Student: The target is a DUF1330 domain-containing protein from Citrobacter sp. C1, possibly a single domain of it, with this sequence: MFKKNLLVVLTACTLIFTSAAPAHSVEVTSHAYVIANYDIKDPTIYQKYKDVAGPLVQKYNGKVTVFNESVKAKEGRPHSLFAIAEFPSIEYAERFYNSPEYTAVKKLRVASTDGWVIITKGN

The starting design is a minibinder of 78 residues: NKNEEVLDALIEVLKALLKELEGEEDGGIYKSLKKLEKKLKDFIEENEDDDDDEKVDEFAQEIASDLKKTAVKYYYKQ

Predicted starting complex, target first:
Amino acid sequence: MFKKNLLVVLTACTLIFTSAAPAHSVEVTSHAYVIANYDIKDPTIYQKYKDVAGPLVQKYNGKVTVFNESVKAKEGRPHSLFAIAEFPSIEYAERFYNSPEYTAVKKLRVASTDGWVIITKGN
Amino acid sequence: NKNEEVLDALIEVLKALLKELEGEEDGGIYKSLKKLEKKLKDFIEENEDDDDDEKVDEFAQEIASDLKKTAVKYYYKQ
Repeated sequence: MFKKNLLVVLTACTLIFTSAAPAHSVEVTSHAYVIANYDIKDPTIYQKYKDVAGPLVQKYNGKVTVFNESVKAKEGRPHSLFAIAEFPSIEYAERFYNSPEYTAVKKLRVASTDGWVIITKGN
Repeated sequence: NKNEEVLDALIEVLKALLKELEGEEDGGIYKSLKKLEKKLKDFIEENEDDDDDEKVDEFAQEIASDLKKTAVKYYYKQ
């Protein structure tokens, strides 16, 4: 057991000295967004989805930046609820959406709402 | 049955989180989620012949709320 700890220390030191990130990536990654627009058909099931999915966004380094259950339509015919979860990159958003735990709780959203969800890069 | 679908989805969430935490079984979040899993399984066994939809709905909401509290607690420590 203690031999494994020594190996970990040596591995960490090697990675620190030999794996200098190339110029520590000057490439700026765009944030990404999971955007939802739907109507709630079953508020009781939806509340369970909301309670479980909210922390999962945070688990994957996301933040809910917009959540409004009754948007003001200016043009077209949007559904009433509009939500945006912002993630540090498209990879984070995809890992959240495709995670086993979100895949499970997503069933509650699908069962309780009508509408759509997308993922998109920002600028 | 919607109530059965809800309980099934919640147990799937718990299983997915616990599987991710294999190797961290000493951690507080693993132990908390394991307790929630047992609570859910015990409820299903104790109520498999019970068709009280309100009872099942209230229990499912309790589990969802407890999952929320457990996950929030974990993230605030990180």

Where do the two meet?

Tutor: All the structures and outcomes here are computed predictions, so real binding may differ. The binder lays helices 1 and 3 across a mostly helical site. Helix 1 covers the target's hydrophobic Ile45, Val52, Ala104, Val105 and Leu108, and forms salt bridges with its Asp42, Lys59 and Lys107. Helix 3 runs along the target's Lys48, Asp51, Val52, Pro55 and Lys59.

Student: What does Val6Ala do in binder helix 1?

Tutor: Predicted binding is greatly reduced. Val6 rests against the target's Ile45, Lys48 and Leu108, whereas the alanine variant cannot be placed on the target with confidence. Valine's branched side chain probably fills space between those residues that a lone methyl group leaves empty. The starting design remains the running best.

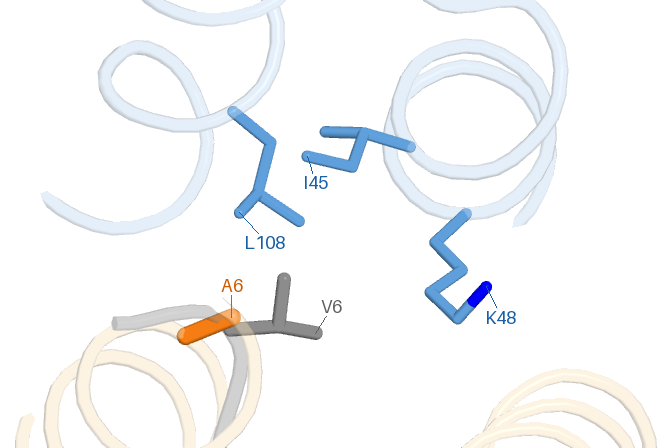
Val6Ala is overlaid on the earlier pose, with the old side chain gray, the new one orange, and target residues Ile45, Lys48 and Leu108 blue. Here and below, any dashes link polar atoms that lie close in one sampled model; a bond that most other predictions lack is treated as absent in the text.

Student: And Asn3Tyr, near the start of that helix?

Tutor: It scores far below the starting design. Asn3 has no lasting contact with the target, yet putting a bulky aromatic ring there leaves the binder without a reliable pose. The contacts don't explain the loss.

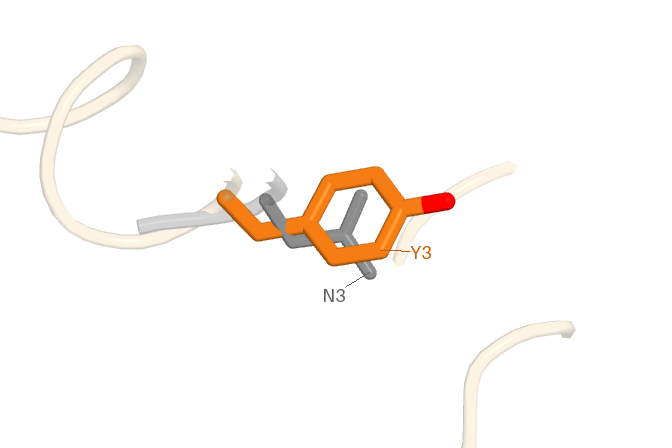
Asn3Tyr is overlaid on the earlier pose, with no target residue near enough to draw.

Student: How does Val56Met in binder helix 3 fare?

Tutor: Predicted binding is improved, and this variant becomes the running best. Neither valine nor methionine makes steady contact with the target here. The longer, more flexible side chain might help the binder's own helices settle together, but that is only an inference.

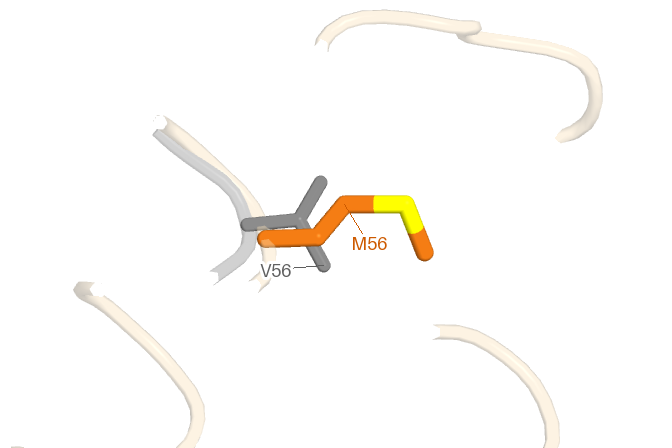
Val56Met is shown with no target residue within drawing range.

Student: With Met56 carried forward, what about Asp50Ser in a binder loop?

Tutor: Predicted binding is essentially unchanged. The edit removes a negative charge at a position that engages the target neither before nor after. Elsewhere, the binder's Tyr76 gains a contact with the target's Pro55, to no evident benefit, and the running best keeps Asp50.

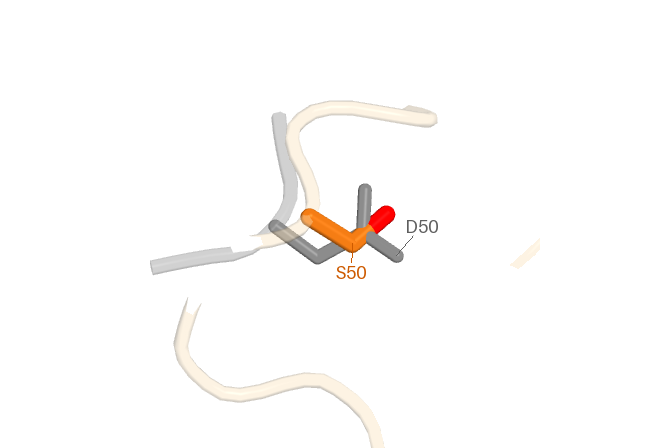
Asp50Ser is shown with no target residue close enough to include.

Student: What happens with Asp57Ser in helix 3?

Tutor: That variant is expected to be a much weaker binder than the running best. Asp57 forms a salt bridge with the target's Lys48, while serine only grazes that lysine and the target's Thr44. A short, neutral side chain cannot supply the carboxylate's charge, which is the likely reason for the loss.

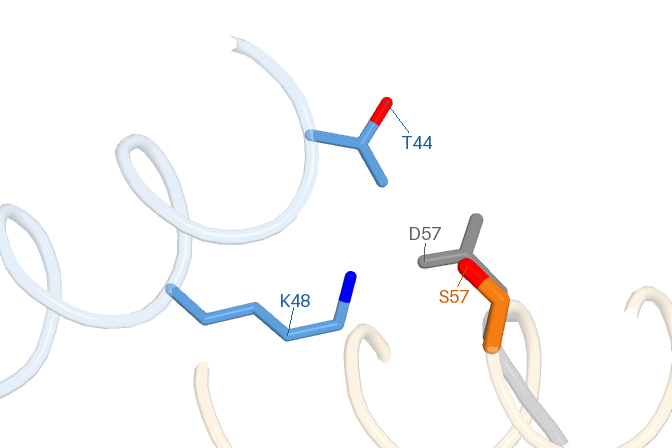
Asp57Ser is shown beside the target's Thr44 and Lys48.

Student: And Ser65Lys, further along the helix?

Tutor: It is far inferior by the score. Ser65 only brushes the target's Asp51, and with lysine the prediction settles on no trustworthy arrangement. A positive charge near an aspartate looks attractive on paper, and the faint original contact offers no explanation for so large a drop.

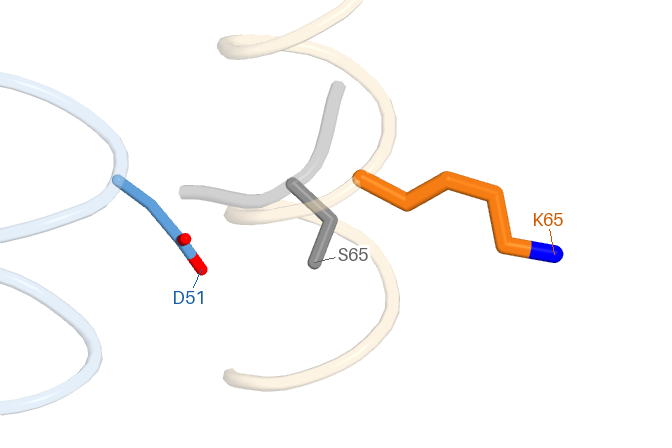
Ser65Lys is superimposed on the earlier pose near the target's Asp51.

Student: Back in helix 1, what does Ala16Ser do?

Tutor: Predicted binding is weaker. Both alanine and serine sit against the target's Pro100 and Glu101, so the partners stay the same while the chemistry changes. A hydroxyl group probably pays a price for shedding water beside the nonpolar proline ring, and serine also favors a helix less than alanine does.

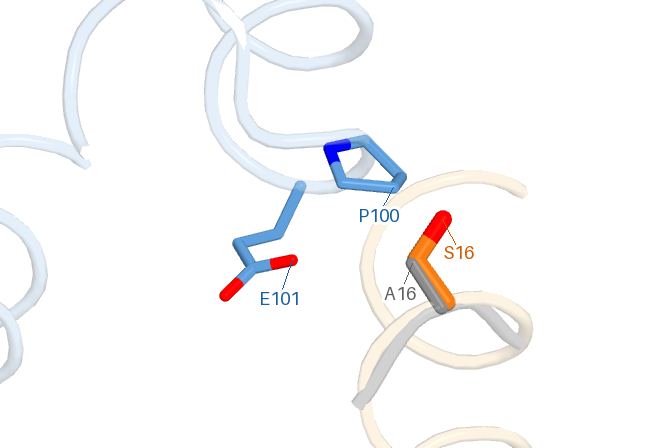
Ala16Ser is shown with the target's Pro100 and Glu101.

Student: How does Ser65Arg compare with the running best?

Tutor: It scores about level, so Ser65 stays. Like serine, arginine makes only glancing contact with the target's Asp51, and no salt bridge appears. Since arginine is long and positive too, neither length nor charge alone can account for the lysine result.

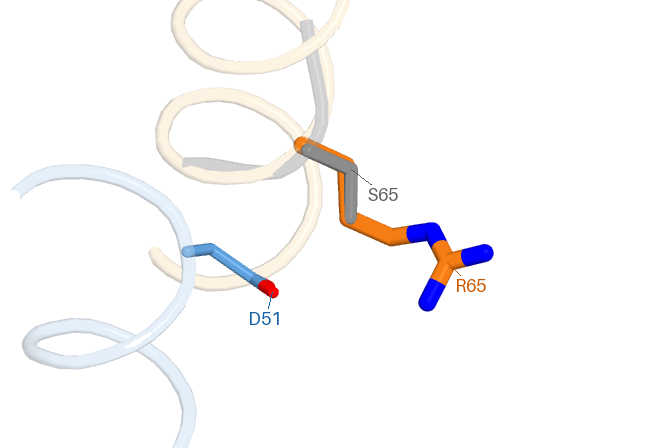
Ser65Arg is shown next to the target's Asp51.

Student: What about Asp57Leu?

Tutor: Predicted binding is much weaker. Leucine cannot form the aspartate's salt bridge with the target's Lys48, and the variant has no dependable placement. A small polar replacement and a larger hydrophobic one both do badly here, which suggests that the negative charge is what counts.

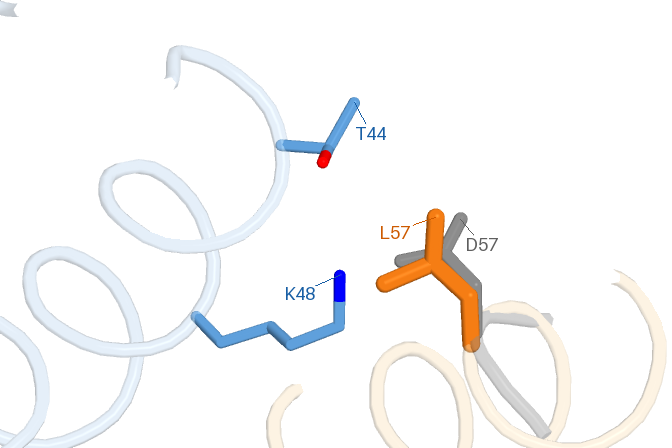
Asp57Leu is laid over the earlier pose beside the target's Thr44 and Lys48.

Student: What comes of Ala64Pro in helix 3?

Tutor: The variant scores far below the running best. Ala64 lies against the target's Lys48, and with proline the binder's position becomes uncertain. Proline lacks the backbone amide hydrogen that a helix needs for hydrogen bonding, so it probably distorts helix 3 in the middle of its binding face.

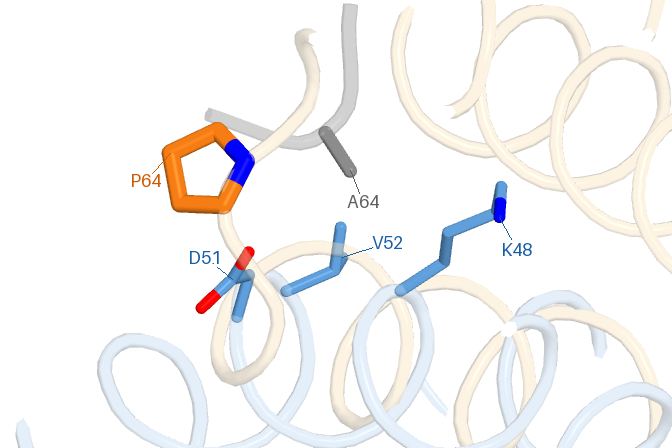
Ala64Pro is overlaid on the earlier pose with the target's Lys48, Asp51 and Val52.

Student: And Tyr76Arg, near the binder's C terminus?

Tutor: Predicted binding is sharply reduced. In the running best, Tyr76 leans on the target's Gln58, while the arginine variant yields no convincing complex. The flat ring may provide a packing surface that a flexible, charged chain cannot, though there are no reliable new contacts to check that against.

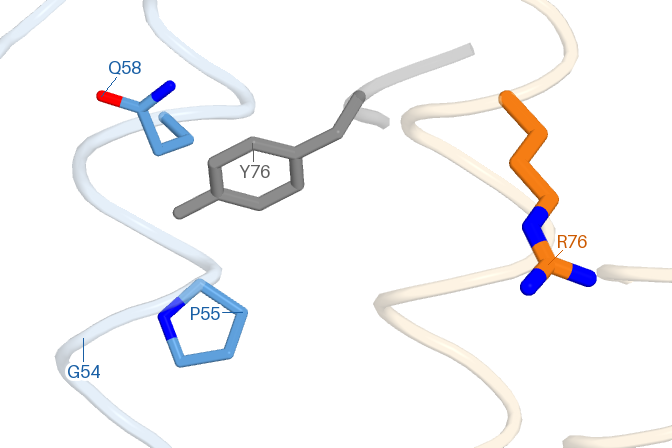
Tyr76Arg is superimposed on the earlier pose near the target's Gly54, Pro55 and Gln58.

Student: What does Ala71Ile do in the same helix?

Tutor: It gives stronger predicted binding and joins Met56 in the new running best. Ala71 touches the target's Pro55, and isoleucine keeps that contact while also reaching the target's Leu56. The larger hydrophobic side chain appears to cover nonpolar surface that alanine is too short to reach.

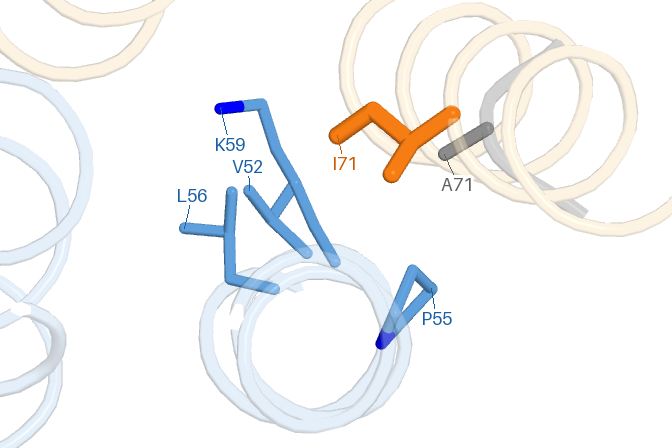
Ala71Ile is shown among the target's Val52, Pro55, Leu56 and Lys59.

Student: On that background, how does Ala60Gly fare?

Tutor: Predicted binding is about the same, and the edit is not kept. Ala60 in helix 3 rests on the target's Lys48, which glycine hardly reaches, and the binder's Val13 also loses its contact with the target's Val52. Evidently some packing can loosen at little predicted cost.

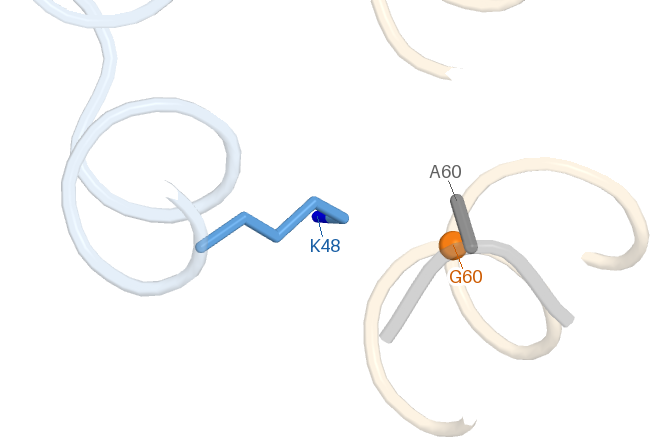
Ala60Gly is shown beside the target's Lys48.

Student: What about Leu67Val, also in helix 3?

Tutor: By the score it is on a par with the running best, which retains Leu67. Both side chains meet the target's Val52, so the shorter hydrophobic residue seems sufficient to maintain that contact.

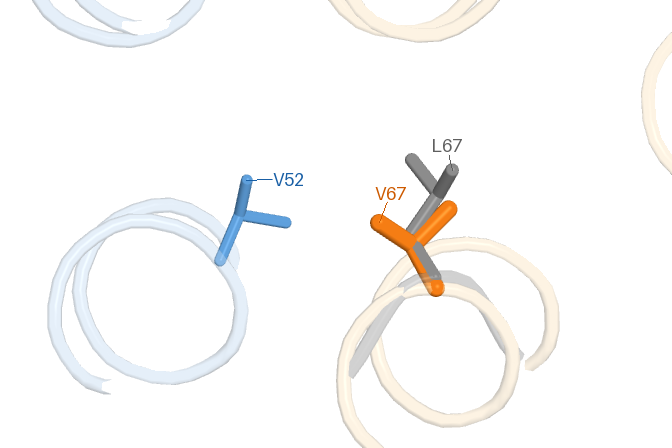
Leu67Val is shown with the target's Val52.

Student: And Gln61Asp?

Tutor: Predicted binding is effectively unchanged. Gln61 in helix 3 lies along the target's Lys48 and hydrogen bonds to its Asp51. Aspartate gives up those interactions for a salt bridge with Lys48. The exchange seems roughly even, and Gln61 stays.

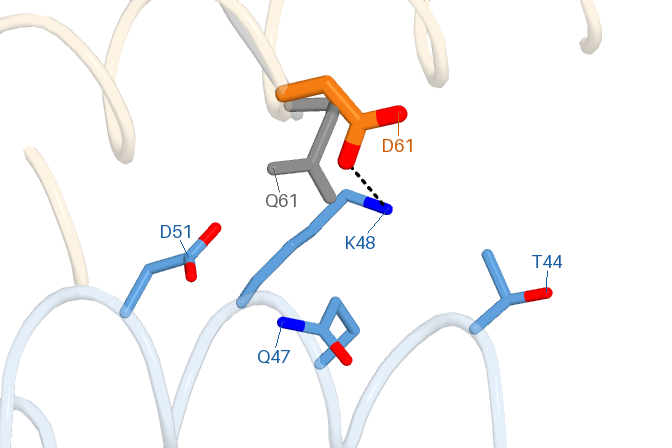
Gln61Asp is shown with the target's Thr44, Gln47, Lys48 and Asp51.

Student: What does Glu20Pro do in helix 1?

Tutor: It scores about the same as the running best and is not carried forward. Glu20 forms a salt bridge with the target's Lys59 but also sits near the target's negatively charged Glu101. Proline has no steady target contact, so losing an attraction and a repulsion together may cancel out. Its position toward the end of the helix may also limit the backbone disruption.

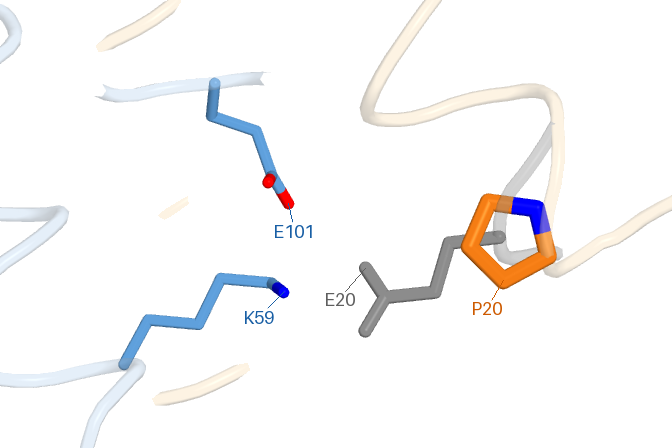
Glu20Pro is shown near the target's Lys59 and Glu101.

Student: Which design is best overall?

Tutor: Val56Met+Ala71Ile, which has a confidently predicted interface and is expected to be a much stronger binder than the starting design. Its sequence is: NKNEEVLDALIEVLKALLKELEGEEDGGIYKSLKKLEKKLKDFIEENEDDDDDEKMDEFAQEIASDLKKTIVKYYYKQ

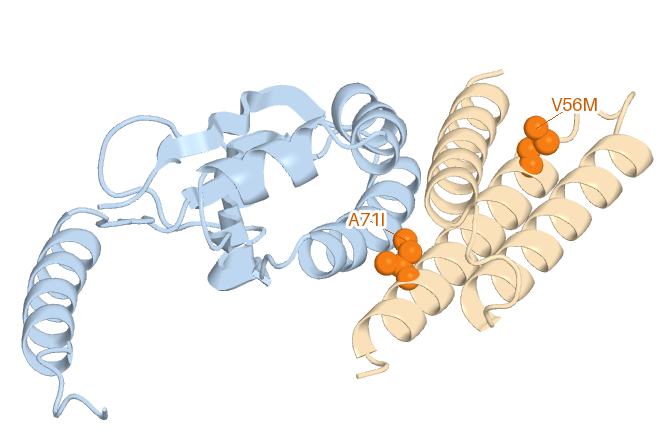
The whole final complex shows the target in pale blue and the binder in pale orange, with the side chains from Val56Met+Ala71Ile as orange spheres.

Student: So what does this target want from a binder?

Tutor: The predictions favor a largely hydrophobic face on two helices, supported by well-placed charge. On binder helix 1, they favor valine over alanine at position 6, against the target's Ile45, Lys48 and Leu108, and nonpolar alanine over serine at 16, against its Pro100 and Glu101. On helix 3, they favor an acidic residue at 57 to pair with the target's Lys48, a larger hydrophobic residue such as isoleucine at 71 to cover its Pro55 and Leu56, and tyrosine over arginine at 76, beside its Gln58. Methionine at binder position 56 also helps, apparently indirectly.

Binder positions 20, 50, 60, 61 and 67 each tolerate the single replacement tried, and 65 accepts arginine. The predictions argue against shrinking Val6, making Ala16 polar, removing the charge of Asp57 or putting proline at 64, in the middle of helix 3. They also disfavor tyrosine at 3 and lysine at 65, so even a position with little or no target contact cannot be assumed free to change.